Substitutions in a minibinder against a Paenibacillus carrier domain-containing protein

The target was a carrier domain-containing protein from Paenibacillus.

Target sequence: MNVLEQIQTALNEVAVGAEGRELTGELNLSELGIDSIKYVELLVRIEELCDITFDESDLGMESLRNIGDLKALIEKTLSQQVG

Starting binder sequence: SLDALEDENVEPDEMPYAIEKRALVKIIKPLHKKVKALEKKVAEGEDKLSKKISRALKKKLKPLQMKRFRLDIEAIRIKRKFIRMREARARANQ

Folding the sequences together gives this model.
Amino acid sequence: MNVLEQIQTALNEVAVGAEGRELTGELNLSELGIDSIKYVELLVRIEELCDITFDESDLGMESLRNIGDLKALIEKTLSQQVG
Amino acid sequence: SLDALEDENVEPDEMPYAIEKRALVKIIKPLHKKVKALEKKVAEGEDKLSKKISRALKKKLKPLQMKRFRLDIEAIRIKRKFIRMREARARANQ
Repeated sequence: MNVLEQIQTALNEVAVGAEGRELTGELNLSELGIDSIKYVELLVRIEELCDITFDESDLGMESLRNIGDLKALIEKTLSQQVG
Repeated sequence: SLDALEDENVEPDEMPYAIEKRALVKIIKPLHKKVKALEKKVAEGEDKLSKKISRALKKKLKPLQMKRFRLDIEAIRIKRKFIRMREARARANQ
């Protein structure tokens, strides 16, 4: 599974103008026009795409400011999943 | 499931979260407004009391804003469940 591709897919569905934009780890979600409700939509869509459920304690906007933070959280959550 | 629950995948399931969120926003708004006013006073000239009060109010706001965020997550998870159920029904009715 390519986590950045799943993030790109979710962003394309939630944020206008995200298509074709290169995702670097330093890219802030605020630069993509993502407000608090779009942020929630993004997270839930990622849960569906990656077949994971985020721990609510991990989901504050102050702790997930950029693509790198989001990628790291997804990878952490995937590694905690029992197969 | 039951005939009385044929609307189970629609907005009624989201309503408790929307109601609770609305009530919570009524608590959050005046606190946030107070914080903004205090921060403006601090920015116009250092005011140690306003800074301390602003910091204390921000500590009170943080768990309330987290709860609002969690309510949004649950409402959207329910909305997505409804969408998937509707898509599954459409496929089954082919």

Every structure and effect on binding described here was predicted by a model, and is best read as a plausible estimate rather than a measurement.

The first mutant altered the starting binder by R70L and R84E. R70 had rested against target E56, and R84 had formed a salt bridge with target E48. The predicted grip on the target loosened, so the starting binder remained the reference, the best design so far and the basis for the next mutant. No reliable bound structure emerged. Removing positive charges from beside acidic residues and adding a negative one probably hurt, although the two substitutions could not be judged separately.

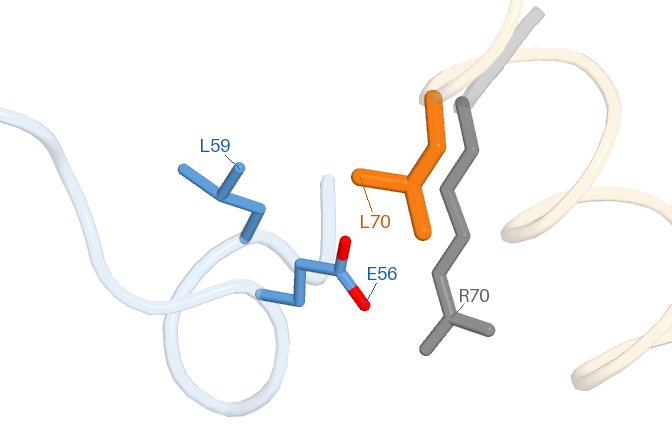
R70L is shown near target E56 and L59, with the old side chain in gray, the new one in orange and target residues in blue. Each close-up shows one of several predicted models, with close polar atoms joined by dashes; some don't hold up in repeat predictions, and the text doesn't count them.

R70P was next combined with R80Y. Binder R70 had touched target E56, while R80 had lain against target V44 and E48, pairing with the latter's charge despite the nearby target R45. This variant was predicted to bind worse, and its position on the target was uncertain. Proline may have disrupted the binder's second helix, which carried the interface, and tyrosine could not replace a salt bridge.

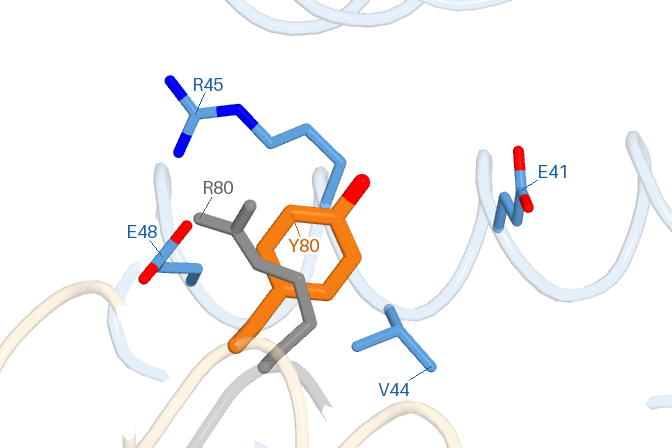
R80Y is shown with target E41, V44, R45 and E48.

R70V and R80Q replaced the same arginines, the neighbors of target E56 and of target V44 and E48, respectively. The binder bearing them was expected to underperform the reference. Its contacts could not be established, but a setback without proline suggested that at least one of these side chains mattered in its own right.

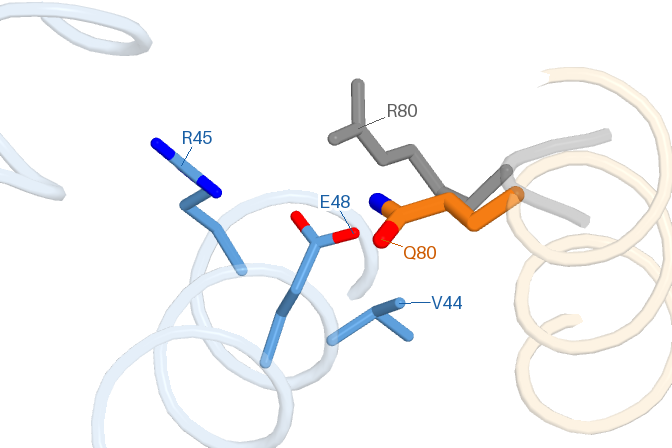
R80Q appears beside target V44, R45 and E48.

K62E and R77E reversed two charges on the second helix. K62 had made no consistent target contact, whereas R77 had leaned on target V44 and formed a salt bridge with target E47. The modelled hold weakened, leaving no dependable binding arrangement. Repulsion between the new E77 and the target's acidic surface was plausible, though K62E may have contributed.

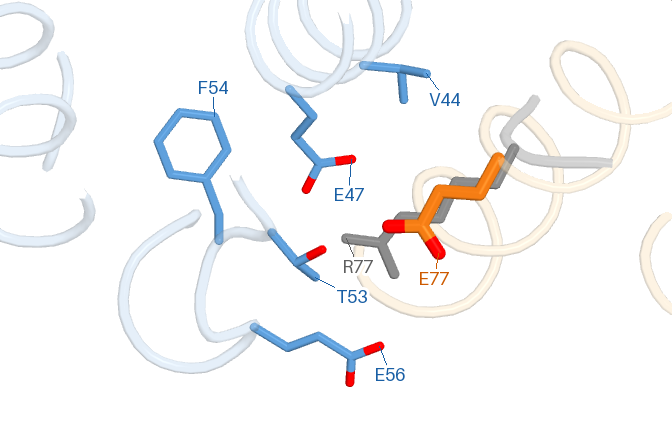
R77E, overlaid on the earlier design's pose, is shown with target V44, E47 and E56.

Another mutant carried F69K and E74P. F69 had nestled against target Y39, V40 and L59, and E74 had sat near the like charge of target E56. The variant bound worse in the prediction and could not be placed with confidence. Either a charge on a hydrophobic patch or a proline within the helix could have outweighed any relief from repulsion.

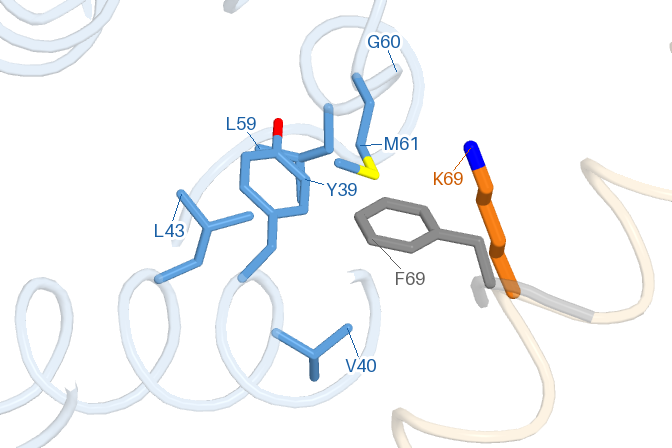
F69K, superimposed on the earlier design's pose, appears among target Y39, V40, L43 and L59.

E74Y and R77L removed both the acid near target E56 and the arginine that met target V44 and E47. This binder was predicted to fall short of the reference. Without a trustworthy complex, the cause remained open; losing the attraction to target E47 may have cost more than the uncharged replacements returned.

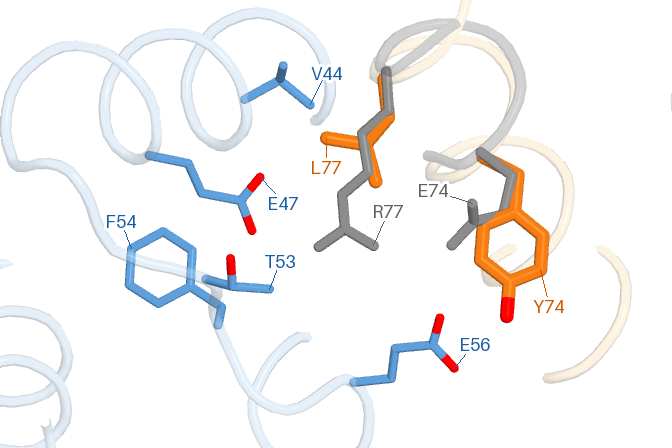
R77L and E74Y are laid onto the earlier design's pose near target V44, E47 and E56.

The binder was then altered by F69Y and I73Y. F69 had contacted target Y39, V40 and L59, and I73 only target V40. Its computed grip stayed about as it was, and the reference was retained. Y69 lay against target S36, V40, L59 and G60, while Y73 reached target V40, V44, E47 and L59 and made a hydrogen bond to E47. There was apparently room for larger side chains, but the cost of stripping water from their hydroxyl groups may have offset the added contact.

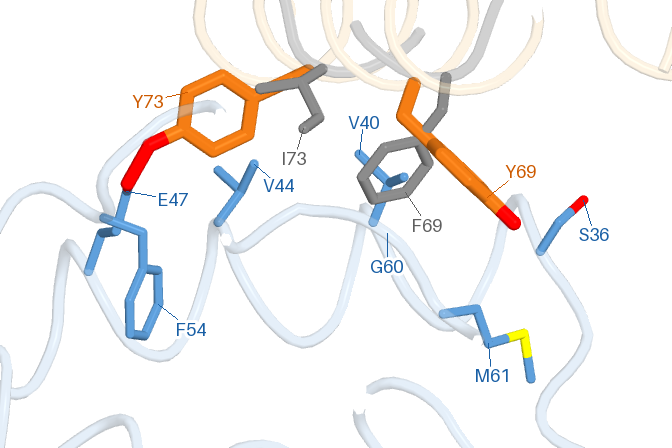
F69Y and I73Y are shown with target S36, V40, V44, E47 and G60.

R80K was a single substitution of the arginine that touched target V44 and formed a salt bridge with target E48. The variant was expected to bind worse, and no clear bound geometry was obtained. Because lysine keeps the positive charge, charge alone seemed insufficient here. Arginine reaches farther, and its flat guanidinium group can donate hydrogen bonds to both oxygens of a carboxylate.

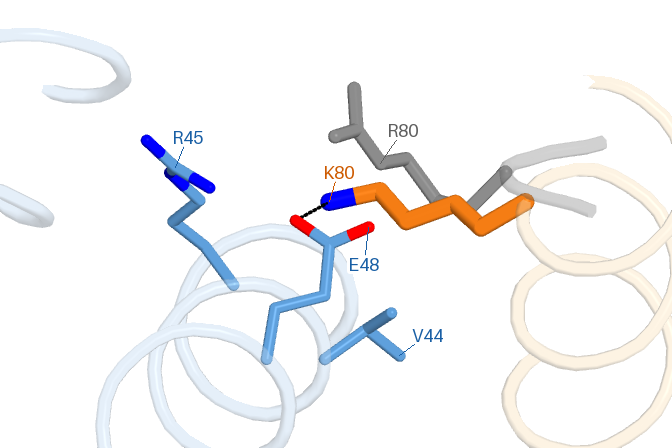
R80K is drawn alongside target V44, R45 and E48.

R77I changed only the residue that lay over target V44 and paired with target E47. The resulting binder underperformed the reference in the model, with its placement unresolved. Isoleucine lacks the charge, but it is also shorter and branches close to the backbone, which suits a helix less well. Shape could therefore have mattered as well as the salt bridge.

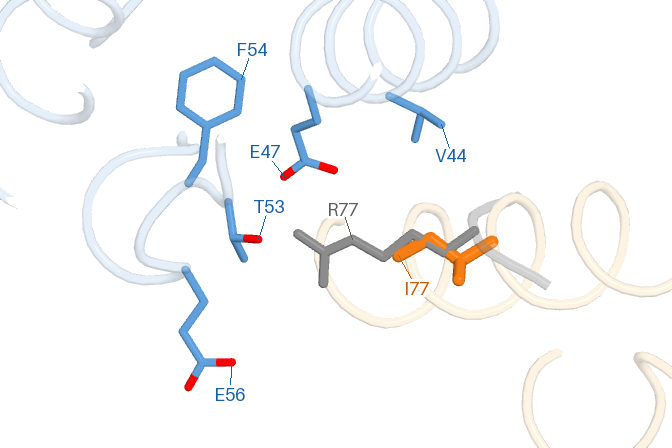
R77I is shown near target V44, E47, T53 and F54.

R77V and R80G together replaced the arginines that flanked target V44 and paired with target E47 and E48. The predicted hold slackened, and the new contacts could not be read reliably. Both replacements gave up reach and charge, and the flexibility of glycine may also have destabilized the helix.

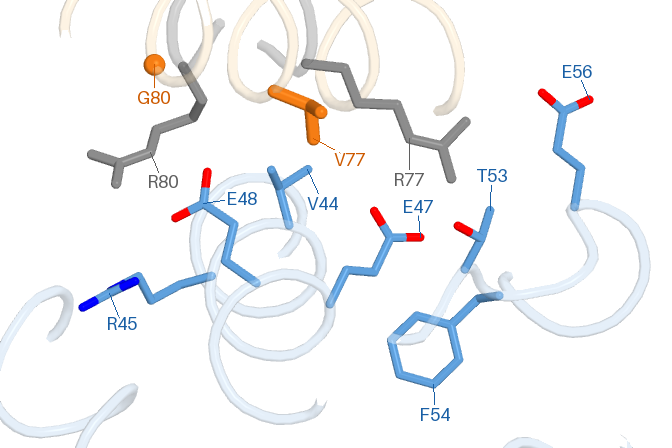
R77V and R80G are overlaid on the earlier design's pose beside target V44, E47 and E48.

R68K was paired with R84Y. R68 had only grazed target S36, while R84 had made an ion pair with target E48. This variant was computed to bind less well and gave no convincing complex. Loss of the ion pair seemed the likelier cause, in keeping with the mutant containing R84E, but position 84 was never changed alone.

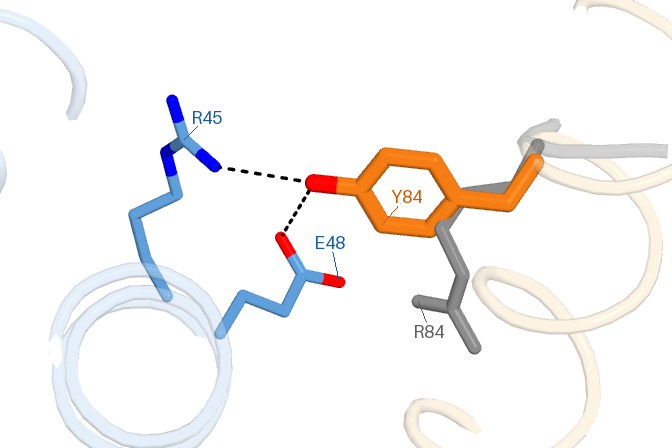
R84Y appears with target R45 and E48.

I76F put an aromatic ring in place of an isoleucine that had touched target I37, V40, E41 and V44. The binder bearing it was predicted to outperform the reference and became the new one. F76 rested on target E41 and V44. Elsewhere, binder F69 gained contact with target L43, binder R80 settled against target R45, and binder E74 no longer sat close to target E56. Since the ring itself gained no partners, the benefit may have come from a larger side chain seating the whole helix differently.

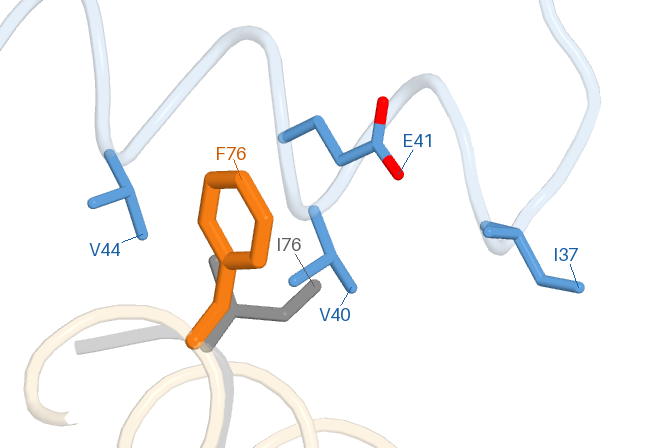
I76F is shown against target I37, V40, E41 and V44.

With F76 carried forward, the binder was altered by R70D. In this reference, R70 only brushed target E56 and G60. The modelled grip loosened greatly, and no credible bound arrangement remained. Such light contact hardly explained so large a loss, but charges act at a distance: aspartate probably turned attraction to target E56 into repulsion, and it is also a poor helix former.

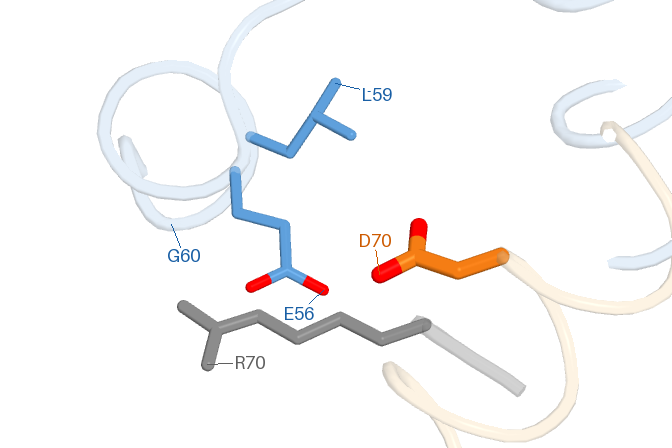
R70D, placed on the earlier design's pose, is shown near target E56, L59 and G60.

I73V and F76R were made together, where I73 had touched target V40 and F76 had covered target E41 and V44. The variant was predicted to bind about as well as the reference and was not kept. V73 contacted target V40 and L59, R76 lay along target V40, E41 and V44, and binder R80 lost its packing against target R45. The long arginine side chain may have supplied much the same surface as the ring, although opposing effects of the two substitutions could not be excluded.

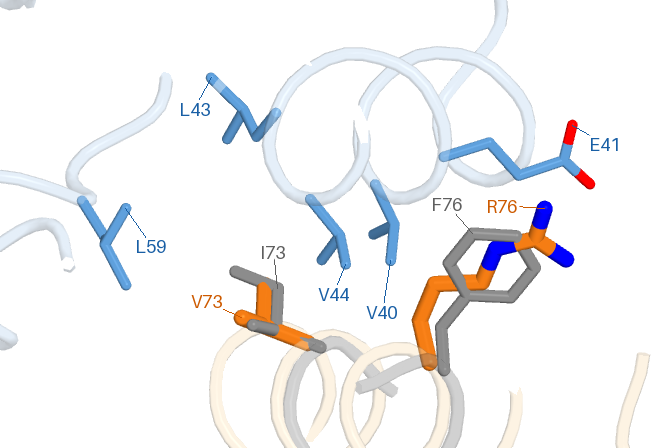
F76R and I73V appear with target V40, E41, V44 and L59.

D72L and I73L changed adjacent residues that had both rested on target V40. The binder bearing them was predicted to outperform the reference by a wide margin, and both were carried forward. L72 met target I37 and V40, and L73 met target V40 and E56. Binder L2, in a loop, and H32, on the first helix, also closed onto target I37, while binder R68 formed a hydrogen bond with target S36. A carboxylate is costly to bury against nonpolar side chains, so replacing D72 plausibly allowed a hydrophobic cluster to form around target I37. The share due to each leucine was not isolated.

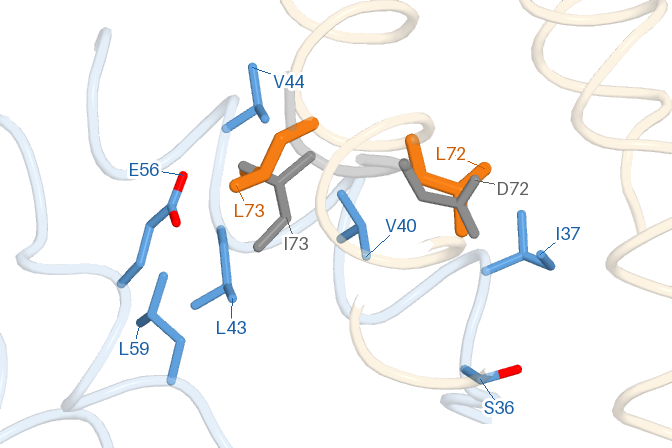
D72L and I73L are shown with target S36, I37, V40, E56 and L59.

A4K lengthened a binder loop residue that had been in marginal contact with target E41. The expected hold was essentially unchanged, and the reference stood. K4 lay against target E41 and formed a salt bridge with it. An ion pair made from a loop may barely repay the cost of ordering a flexible lysine and displacing its water.

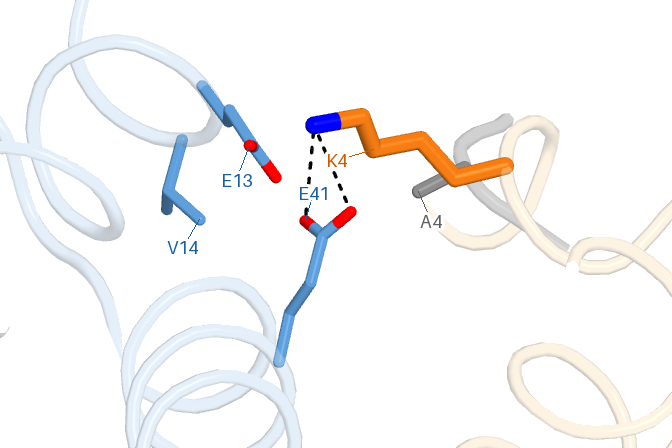
A4K is drawn near target E13, V14 and E41.

R77M again replaced the arginine that touched target V44 and paired with target E47. The variant bound about equally well in the prediction and was not adopted. M77 kept the contact with target V44 but lost the salt bridge, and packing also lapsed between binder L73 and target E56 and between binder R84 and target E48. The contrast with R77I suggested that a long, unbranched side chain could suffice, or that the improved reference depended less on this ion pair.

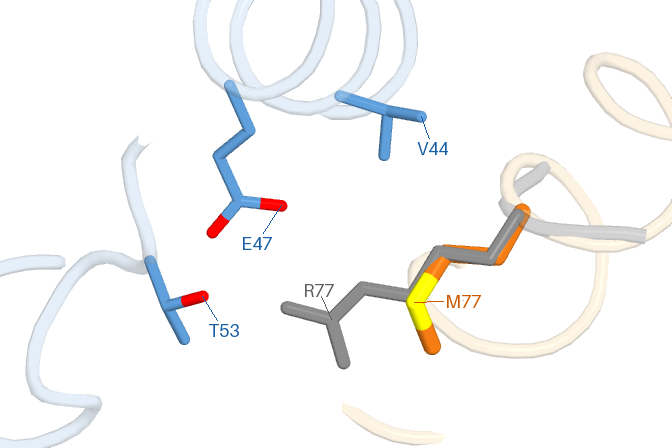
R77M is shown beside target V44, E47 and T53.

A37K was combined with F76V. Binder A37, on the first helix, had no persistent target contact, while F76 by now spanned target I37, V40, E41 and V44. This binder was computed to underperform the reference. K37 made no lasting contact either, and V76 kept target V40, E41 and V44 but missed I37. Binder H32 and R80 lost their packing against target I37 and R45, respectively, and binder E74 again approached target E56. This partly reversed the changes seen with I76F, pointing to lost bulk at position 76 as the probable cause, though A37K was not tested alone.

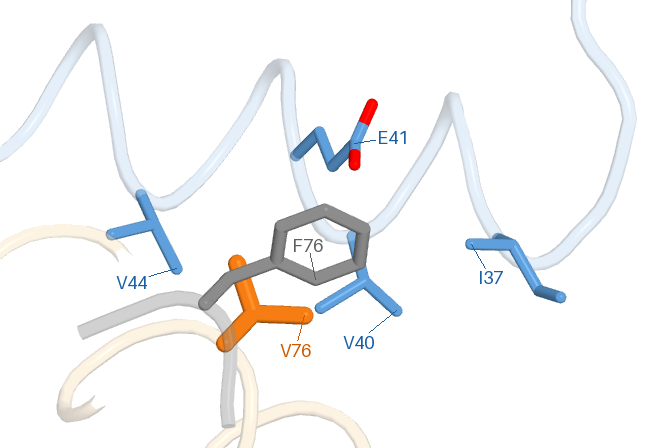
F76V appears against target I37, V40, E41 and V44.

The binder was altered by S54I and F69L, both on the second helix. S54 had made no stable target contact, and F69 had lain among target Y39, V40, L43 and L59. The predicted grip tightened, and this mutant became the reference. I54 also lacked a steady partner, L69 touched only target L59, and binder L73 shifted from target E56 to L59. The contacts did not readily explain the gain. The smaller leucine may have let L73 find a better hydrophobic partner, or I54 may have acted through the binder's own fold.

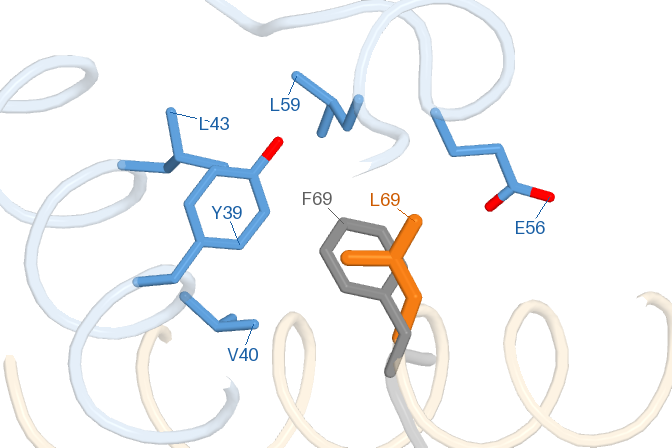
F69L is shown with target Y39, V40, L43, E56 and L59.

The best design overall thus carried S54I, F69L, D72L, I73L and I76F. It had a confidently modelled interface and was predicted to bind far better than the starting binder.

Final binder sequence: SLDALEDENVEPDEMPYAIEKRALVKIIKPLHKKVKALEKKVAEGEDKLSKKIIRALKKKLKPLQMKRLRLLLEAFRIKRKFIRMREARARANQ

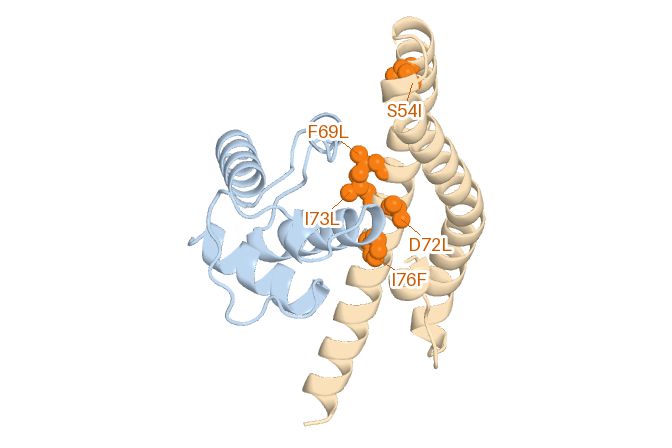
The whole final complex is shown with the target in pale blue, the binder in pale orange and side chains that differ from the start as orange spheres.

Against this target, the predictions favored a helix with a hydrophobic center and a positively charged border. In the center, leucines at binder positions 69, 72 and 73 covered target I37, V40 and L59, assisted at I37 by binder L2 and H32. Position 76 was best served by a large side chain lying across target I37, V40, E41 and V44: phenylalanine surpassed isoleucine and, in double mutants, arginine appeared tolerable and valine less so. On the border, binder R70 paired with target E56, R77 with target E47, K79 with target E41, and R80 and R84 with target E48. Arginine was preferred to lysine at position 80, whereas position 77 accepted methionine in an improved binder.

The predictions disfavored mutants with acidic residues at binder positions 70, 77 or 84, short branched residues at 77, or proline or glycine within the interface helix, although much of that evidence came from paired substitutions. Extra polar contacts, from a tyrosine at 73 or a loop lysine at 4, came with no clear gain. The largest predicted improvement accompanied hydrophobic packing around target I37 and V40, with the charged border left in place.